# Substitutions in a minibinder against Exosporium protein C

The target is Exosporium protein C from Bacillaceae.

Target sequence: MLDFQTVQPRNSTNPGDPEPIPHSPNRLTLATLIVTIPRFITINTVELIATVGVQGLSGTSQLKFRIFRDGAQIFQTQTGVESDPTSEVFYIETFQAIDNNLRFGTHTFVLTVENATAGTEAAVVGPISFSALAIRRGRTGSEGSCD

Starting binder sequence: SRRLREILASAPFSIRRGYAKLQNILAYMLEELGDEDPEGVRQAVEVQLRRFEEIAEQLLEAAQ

In silico complex, binder last:
Amino acid sequence: MLDFQTVQPRNSTNPGDPEPIPHSPNRLTLATLIVTIPRFITINTVELIATVGVQGLSGTSQLKFRIFRDGAQIFQTQTGVESDPTSEVFYIETFQAIDNNLRFGTHTFVLTVENATAGTEAAVVGPISFSALAIRRGRTGSEGSCD
Amino acid sequence: SRRLREILASAPFSIRRGYAKLQNILAYMLEELGDEDPEGVRQAVEVQLRRFEEIAEQLLEAAQ
């Protein structure tokens, strides 16, 4: 394990304290992580996992989640959320991103969200969980594998 | 865990869908990264499962 970083800016779901998701091109920053890659470990992988609790407030919102490394976008995904008046109180959005062969030193990962659908409303209600696992690759090879 | 399975049995669809996505991610980590860094992958998996269980419990309590 080269590094393991994790943050939970919101550690619970609170529909009574919603954070409105801005419409594109404005973005809401959800979390920031700093990952360190040791010198001489040139073949590596960073596994990123995000979990974000959101609620649709009106209309059907297409929410776009993005991850940036050092200011450059490395991942995006989009999901639709309904503003359903039923017994469901929120949606949990869970996704991963994979980044490979980072240079040695520190790297800043930023998780953001935006609402791509004009005339609709959605909010972050929690949780917000963002983690990064940095690993060295190629050390184990095929030894002990029957594949 | 047993407790997470019990929570999910009574959970709304959106929570069960979120868990299913998490399971797919964790399976990827175990299958693709598990041999490269078994301890790091195990630690990350445990963190993710614990956090999801805490969220699911809070939601079920709030729904009373």
């Amino acid at each position: 394990m080269l590094d393991f970083q994790t943050v939970q800016p919101r550690n619970s779901t609170n529909p009574g304290d919603p954070e409105p998701i801005p419409h594109s091109p404005n973005r809401l920053t959800l979390a920031t992580l700093i990952v360190t890659i040791p010198r001489f470990i040139t073949i590596n992988t960073v596994e990123l996992i995000a979990t974000v609790g959101v609620q649709g407030l009106s209309g059907t919102s297409q929410l776009k989640f993005r991850i940036f490394r050092d200011g450059a976008q490395i991942f995006q995904t989009q999901t639709g959320v309904e503003s359903d008046p039923t017994s469901e109180v929120f949606y949990i959005e869970t996704f991963q991103a994979i980044d490979n062969n980072l240079r040695f030193g520190t790297h800043t990962f930023v998780l953001t969200v935006e609402n791509a659908t004009a005339g609709t409303e959605a909010a972050v209600v929690g949780p917000i969980s963002f983690s990064a696992l940095a690993i060295r690759r190629g050390r184990t090879g095929s030894e002990g594998s029957c594949d | 865990s047993r407790r997470l399975r019990e929570i999910l049995a009574s959970a709304p669809f959106s929570i069960r869908r979120g868990y299913a996505k998490l399971q797919n991610i964790l399976a990827y980590m175990l299958e693709e990264l598990g041999d490269e860094d078994p301890e790091g992958v195990r630690q990350a998996v445990e963190v993710q499962l614990r956090r999801f269980e805490e969220i699911a419990e809070q939601l079920l309590e709030a729904a009373q």

All structures and binding outcomes described here are in silico predictions, not measurements.

## 1. A44V+R51S

Variant A44V+R51S is predicted to preserve affinity, and the starting design remains the current lead. In binder helix 3, Val44 keeps alanine's contact with target Phe4 and also reaches Leu133. Ser51 still hydrogen-bonds to target Gln8 and Ser129, but loses arginine's packing and its bond to Thr6. Gains and losses may cancel.

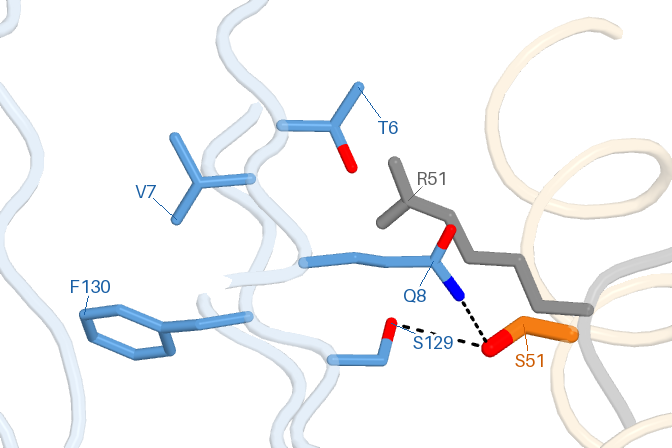
R51S near target Thr6, Gln8 and Ser129, with the old side chain gray, the new one orange and target residues blue. These views use one predicted model apiece and draw its polar contacts as dashes; some don't hold up in repeat predictions, and the text doesn't count them.

## 2. R51H+L59V

In the presence of R51H+L59V, predicted binding appears unaffected, and neither substitution is kept. Binder His51 packs against target Thr6 and Gln8, retaining only the hydrogen bond to Ser129. Further along helix 3, Val59 meets target Thr13, Phe90 and Ile92, as leucine does, suggesting that a smaller hydrophobe suffices.

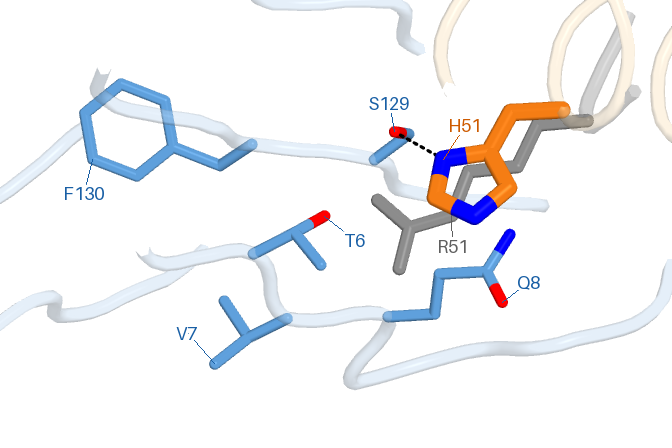
R51H beside target Thr6, Gln8 and Ser129.

## 3. L22M+I25L

L22M+I25L, within binder helix 2, is predicted to disfavor binding and is discarded. In the current lead, Leu22 rests on target Thr94, and Ile25 lies across Ile49, Thr94, Phe95 and Gln96. The variant cannot be placed reliably. Both replacements are hydrophobic, so shape may matter against these strands.

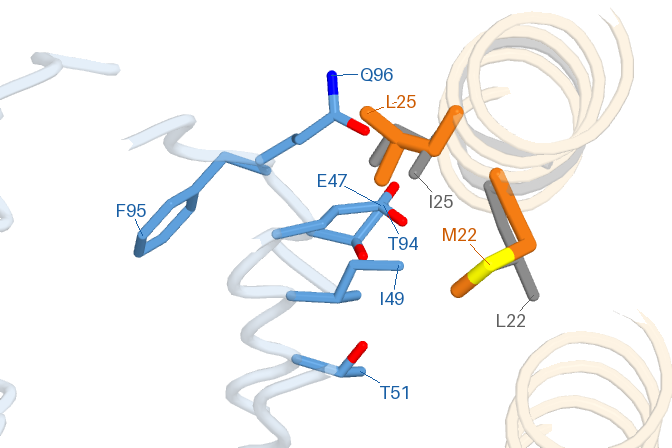
I25L and L22M with target Ile49, Thr94, Phe95 and Gln96.

## 4. G18Q+D37I

For G18Q+D37I, predicted binding is much lower, and the current lead stands. Binder Gly18, in helix 2, only grazes target Ile92 and Thr94. Binder Asp37, in a loop, contacts target Met1 and Ile135 and hydrogen-bonds to the Met1 backbone. The variant's placement is uncertain, but glutamine could crowd the strand, and an isoleucine side chain cannot form hydrogen bonds.

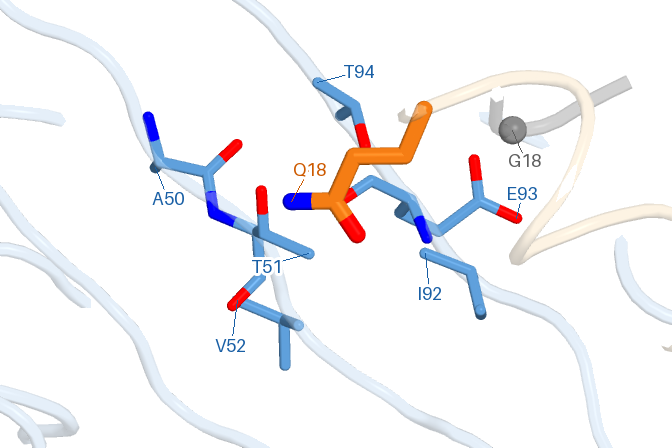
G18Q laid onto the earlier design's pose, near target Ile92 and Thr94.

## 5. D37L+F52W

The binder with D37L+F52W is predicted to underperform the current lead by a wide margin and is dropped. No dependable pose emerges. Leucine again removes the polar side chain beside target Met1, while tryptophan enlarges binder Phe52, which sits against target Ile92. Losing Asp37 is a plausible shared cause with variant 4, though neither isolates it.

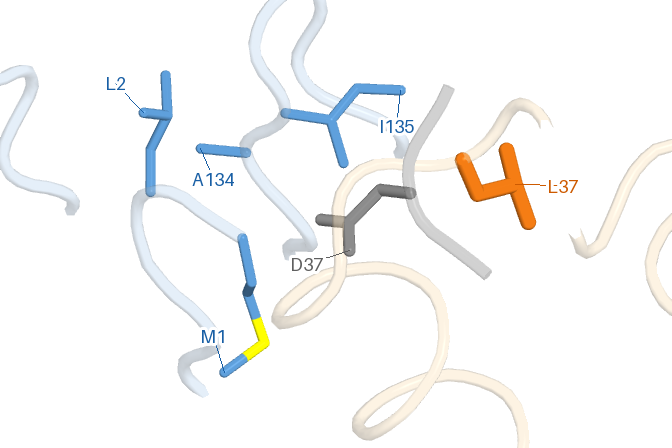
D37L laid onto the earlier design's pose, near target Met1 and Ile135.

## 6. Q48K+L59Q

With Q48K+L59Q, binding is expected to fall sharply, so the current lead is retained. Binder Gln48 lies against target Ile49 and hydrogen-bonds to Ser131, while binder Leu59 covers target Thr13, Phe90 and Ile92. The new arrangement is unresolved. A charge at 48 or an amide at 59 may be costly to bury, the latter consistent with nonpolar Val59 being tolerated.

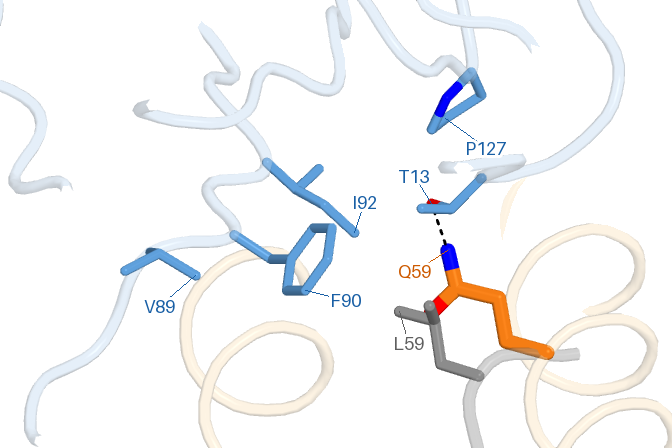
L59Q near target Thr13, Phe90 and Ile92.

## 7. G18A+E32A

Variant G18A+E32A is annotated as affinity-preserving in the prediction and is not adopted. The methyl group of binder Ala18 packs against target Ile92, although binder Ile25 loses contact with Thr94. Binder position 32 merely brushes target Arg137 as either glutamate or alanine, so its charge seems to contribute little.

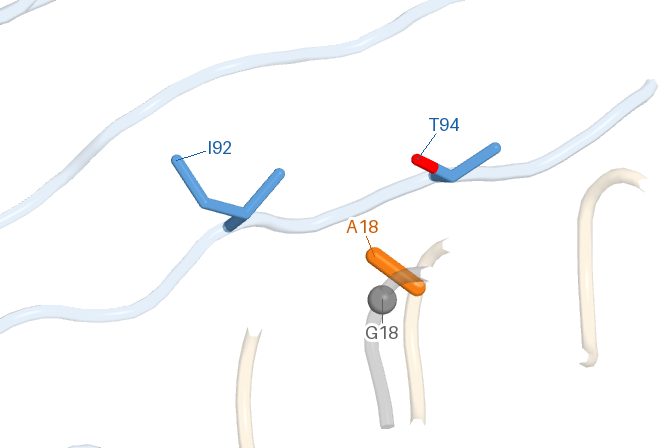
G18A beside target Ile92 and Thr94.

## 8. L33F+E36W

With L33F+E36W, modelled binding appears unchanged, leaving the current lead in place. Late in binder helix 2, Phe33 keeps leucine's contact with target Ile135 and trades Arg137 for Thr45 and Ile98. Trp36 lies against target Arg137 and Gly138, giving up glutamate's salt bridge and hydrogen bonds. Binder Arg17 also loses its salt bridge to target Glu93. Aromatic packing may offset these polar losses.

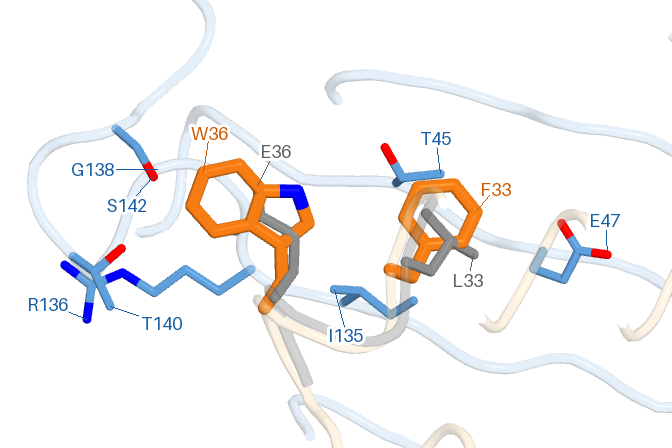
E36W and L33F with target Thr45, Ile135 and Gly138.

## 9. E36Y+Q48N

E36Y+Q48N is predicted to favor binding strongly, and this variant becomes the current lead. Binder Tyr36 packs against target Arg137 without glutamate's salt bridge; an aromatic ring is a common partner for arginine. The shorter binder Asn48 keeps both the Ile49 contact and the Ser131 hydrogen bond on the target.

Nearby, binder Ala44 gains target Leu133, and binder Arg51 gains packing with Ser129 and a hydrogen bond to the Val7 backbone. Helix 3 may therefore seat more closely, but the benefit cannot be assigned to either substitution alone.

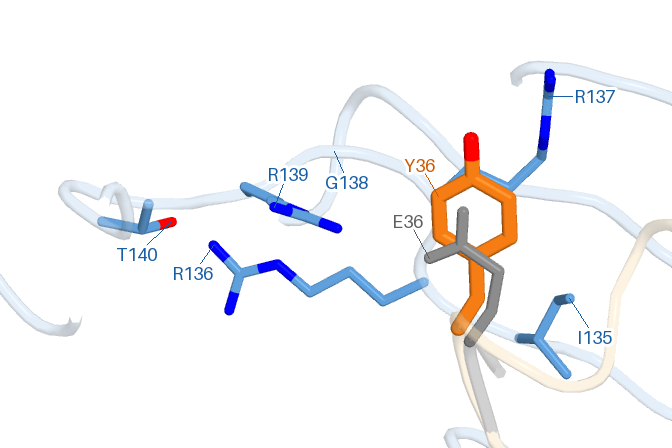
E36Y near target Ile135, Arg137 and Gly138.

## 10. M29L+G40A

For M29L+G40A, computed binding is far lower, and both substitutions are rejected. Binder Met29 contacts target Glu47, whereas binder Gly40, in helix 3, just skims target Met1 and Leu133. The variant lacks a reliable pose. A branched side chain at 29 or an added methyl at 40 might obstruct close approach.

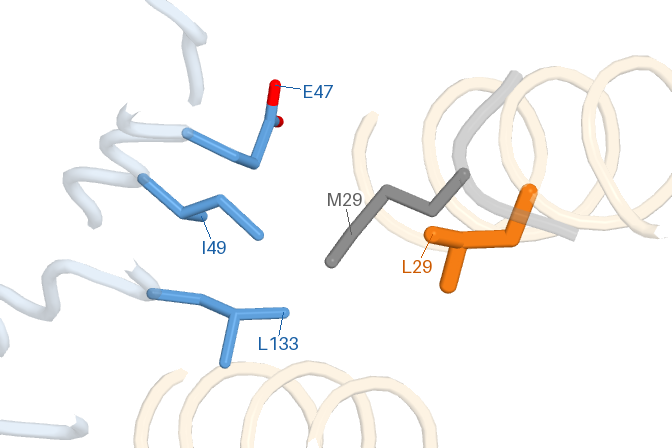
M29L laid onto the earlier design's pose, near target Glu47, Ile49 and Leu133.

## 11. G18A+A62L

The binder with G18A+A62L is predicted to outbind the current lead and replaces it. Binder Ala18 again packs against target Ile92. Near the end of helix 3, Leu62 meets target Pro15 and Phe90, as alanine does, but offers more nonpolar surface. The gain comes despite lost contacts, including binder Leu22 with target Thr94. The level result for Ala18 in variant 7 hints that Leu62 matters, although the background and accompanying substitution differ.

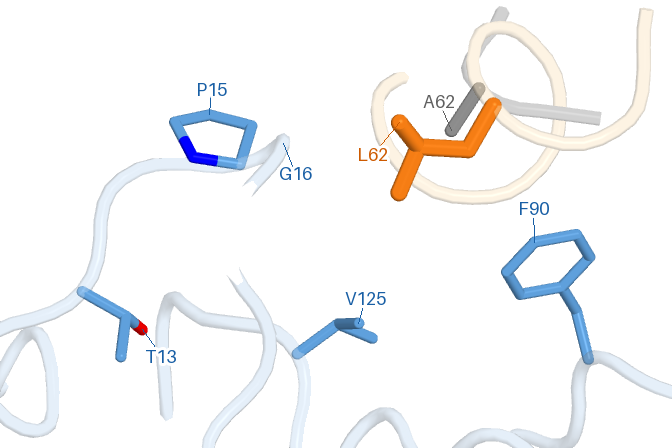
A62L beside target Pro15, Phe90 and Val125.

## 12. R42Q+L60V

Once R42Q+L60V is introduced, binding is expected to stay level, and the current lead is unchanged. Neither of these binder helix 3 positions touches the target consistently before or after substitution, which probably explains the tolerance.

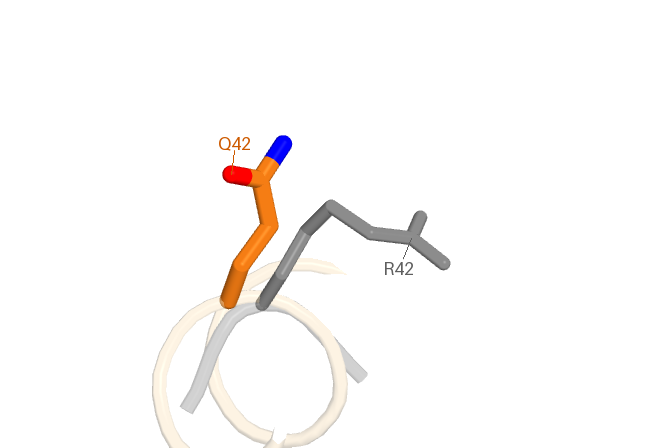
R42Q, with no target residue close enough to be drawn.

## 13. I55A+Q58R

Variant I55A+Q58R is predicted to preserve affinity and is not carried forward. Binder Ala55 retains target Ile92 and Pro127 but loses isoleucine's contact with Thr51. Binder Arg58 adds target Pro15 to glutamine's contact with Pro127, and binder Leu59 gains Gly53 and Tyr91. These additions may compensate for the smaller side chain at 55.

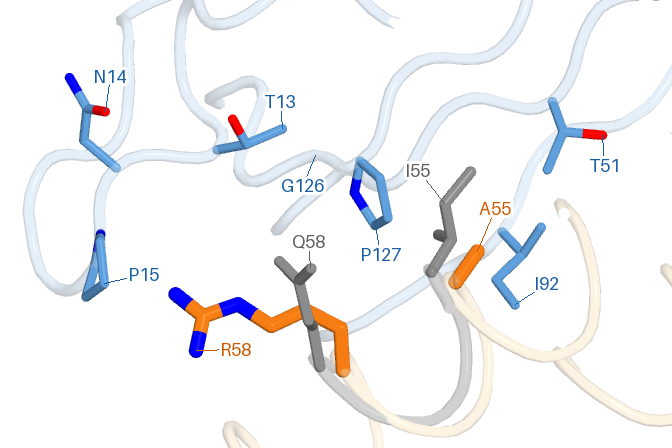
Q58R and I55A with target Pro15, Thr51, Ile92 and Pro127.

## 14. L33N+R51H

In the presence of L33N+R51H, predicted binding appears greatly diminished, and the variant is set aside. In the current lead, binder Leu33 packs against target Glu47 and Ile135, and binder Arg51 hydrogen-bonds to target Thr6, Val7 and Gln8. The model gives no trustworthy new pose. Since His51 and Phe33 are each tolerated in earlier variants, lost hydrophobicity at 33 is the likelier cause, though the background has changed.

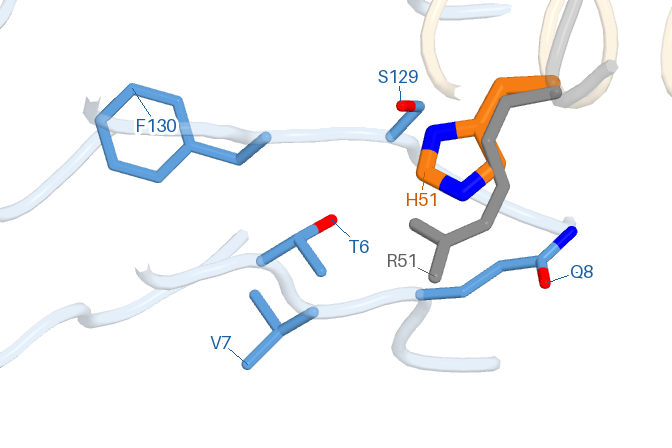
R51H laid onto the earlier design's pose, near target Thr6, Val7 and Gln8.

## 15. L8V+R50E

L8V+R50E is predicted to favor binding, and the variant becomes the current lead. Neither binder position 8, in helix 1, nor position 50, in helix 3, makes lasting contact with the target in either form. Binder Leu59 gains target Gly53, but the contacts do not adequately explain the improvement.

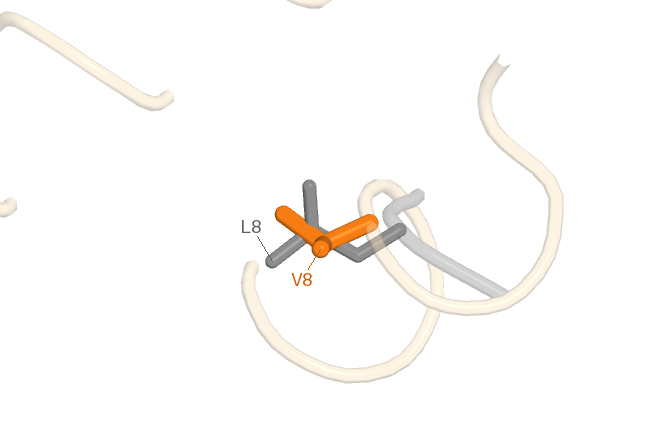
L8V, with no target residue near enough to be drawn.

## 16. L26F+A63L

For L26F+A63L, predicted binding is much lower, so neither substitution is retained. Binder Leu26 only just reaches target Ile49, and binder Ala63 rests on target Phe90. Both side chains grow, and the variant cannot be positioned with confidence. Crowding is possible, suggesting that the room available at 62 need not extend to its neighbor.

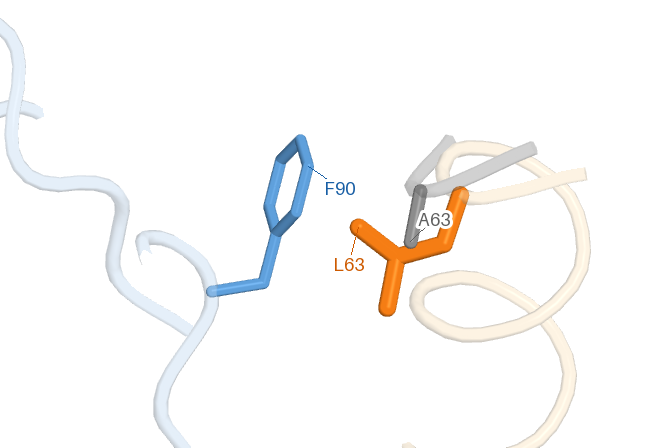
A63L laid onto the earlier design's pose, beside target Phe90.

## 17. A18G+Y36E

The binder with A18G+Y36E is predicted to fall far short of the current lead and is discarded. These reversions remove the packing of binder Ala18 against target Ile92 and of binder Tyr36 against target Arg137; neither restored residue makes a stable contact. Binder Pro12 and Ser14 also lose interactions with target Glu88, and binder Lys21 loses its hydrogen bond to the Thr94 backbone. Helix 2 appears to loosen, supporting the joint value of Ala18 and Tyr36 in this background.

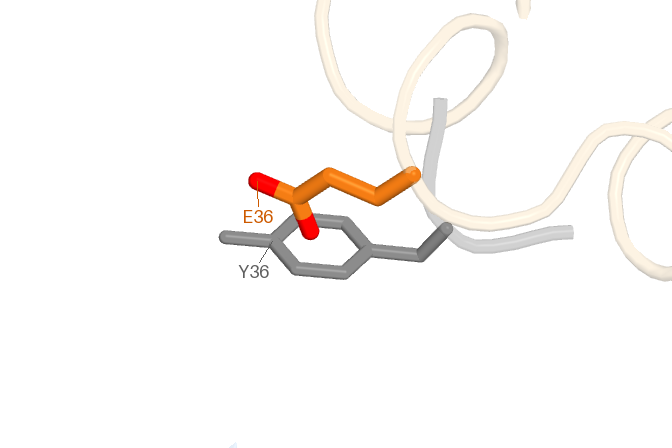
Y36E with the old binder laid onto the new pose and no target residue close enough to be drawn.

## 18. P12E+Y28W

With P12E+Y28W, binding is expected to decrease steeply, and the current lead stands. Binder Pro12, in the loop before helix 2, packs against target Glu88, and binder Tyr28 against target Ile98. The variant's pose is uncertain. Glutamate could repel Glu88 and make the loop more flexible, while tryptophan may fit poorly against Ile98.

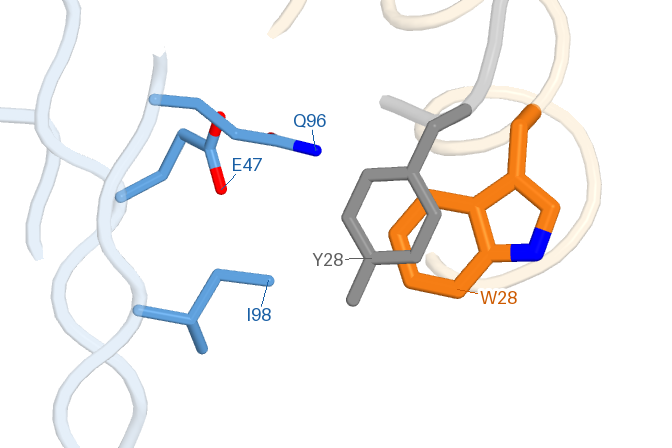
Y28W laid onto the earlier design's pose, near target Glu47, Gln96 and Ile98.

## 19. L22M+I55Q

Variant L22M+I55Q is predicted to lower affinity greatly and is rejected. Binder Met22 packs against target Thr94, which leucine only grazes. Binder Gln55, however, keeps just target Pro127, losing isoleucine's contacts with Thr51, Ile92 and Ile128. Binder Ser14 and Lys21 also lose hydrogen bonds to the backbone of target Phe90 and Thr94, respectively. As Ala55 is tolerated, polarity at 55 may be the problem, but Met22 also appears in unfavorable variant 3 and may share the blame.

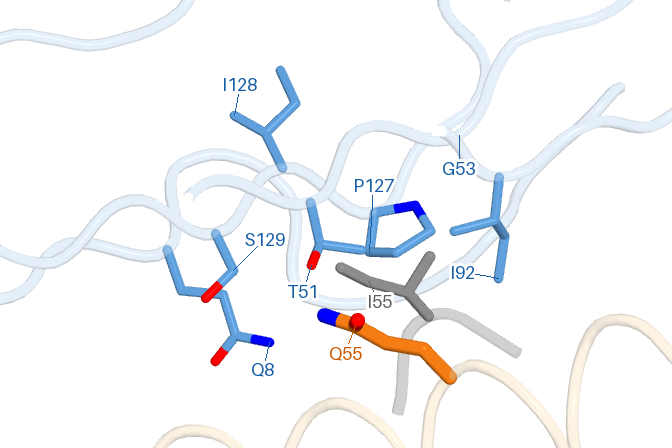
I55Q near target Thr51, Ile92, Pro127 and Ile128.

## The resulting design and what the target favors

The best design is variant 15, carrying L8V+G18A+E36Y+Q48N+R50E+A62L. It has a confidently modelled interface and is predicted to bind far better than the start.

Final binder sequence: SRRLREIVASAPFSIRRAYAKLQNILAYMLEELGDYDPEGVRQAVEVNLERFEEIAEQLLELAQ

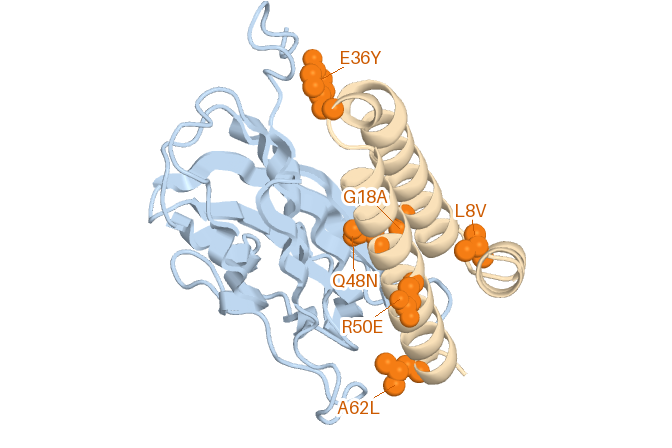
The final complex, with the target pale blue, the binder pale orange and side chains that differ from the start as orange spheres.

The predictions favor a mainly nonpolar interface formed by binder helices 2 and 3. Target Ile92 is central, contacted by binder Ile15, Ala18, Phe52, Ile55 and Leu59, while target Phe90 receives Leu59, Leu62 and Ala63. Positions 55 and 59 tolerate smaller hydrophobes, and the favored design has alanine at 18 and leucine at 62. Binder Ile25, Tyr28 and Met29 are best preserved across target Ile49, Ile98 and Glu47, respectively, with a hydrophobe at 33 against Ile135 and tyrosine at 36 against Arg137. Binder Ala44 and Val47 cover target Phe4.

The favored polar contacts pair binder Ser14 with target Glu88 and the Phe90 backbone, Lys21 with Glu93 and the Thr94 backbone, Asp37 with the Met1 backbone, and Asn48 with Ser131. Binder position 51, facing target Gln8 and Ser129, accepts several hydrogen-bonding side chains in the starting background.

The predictions argue against polar residues at binder positions 33, 55 and 59, hydrophobes at 37, lysine at 48, methionine at 22 and glutamate at 12. They also discourage bulk beyond alanine at 18 and enlargement at 26, 28, 40, 52 or 63. Because every variant combines two substitutions, these preferences remain inferences.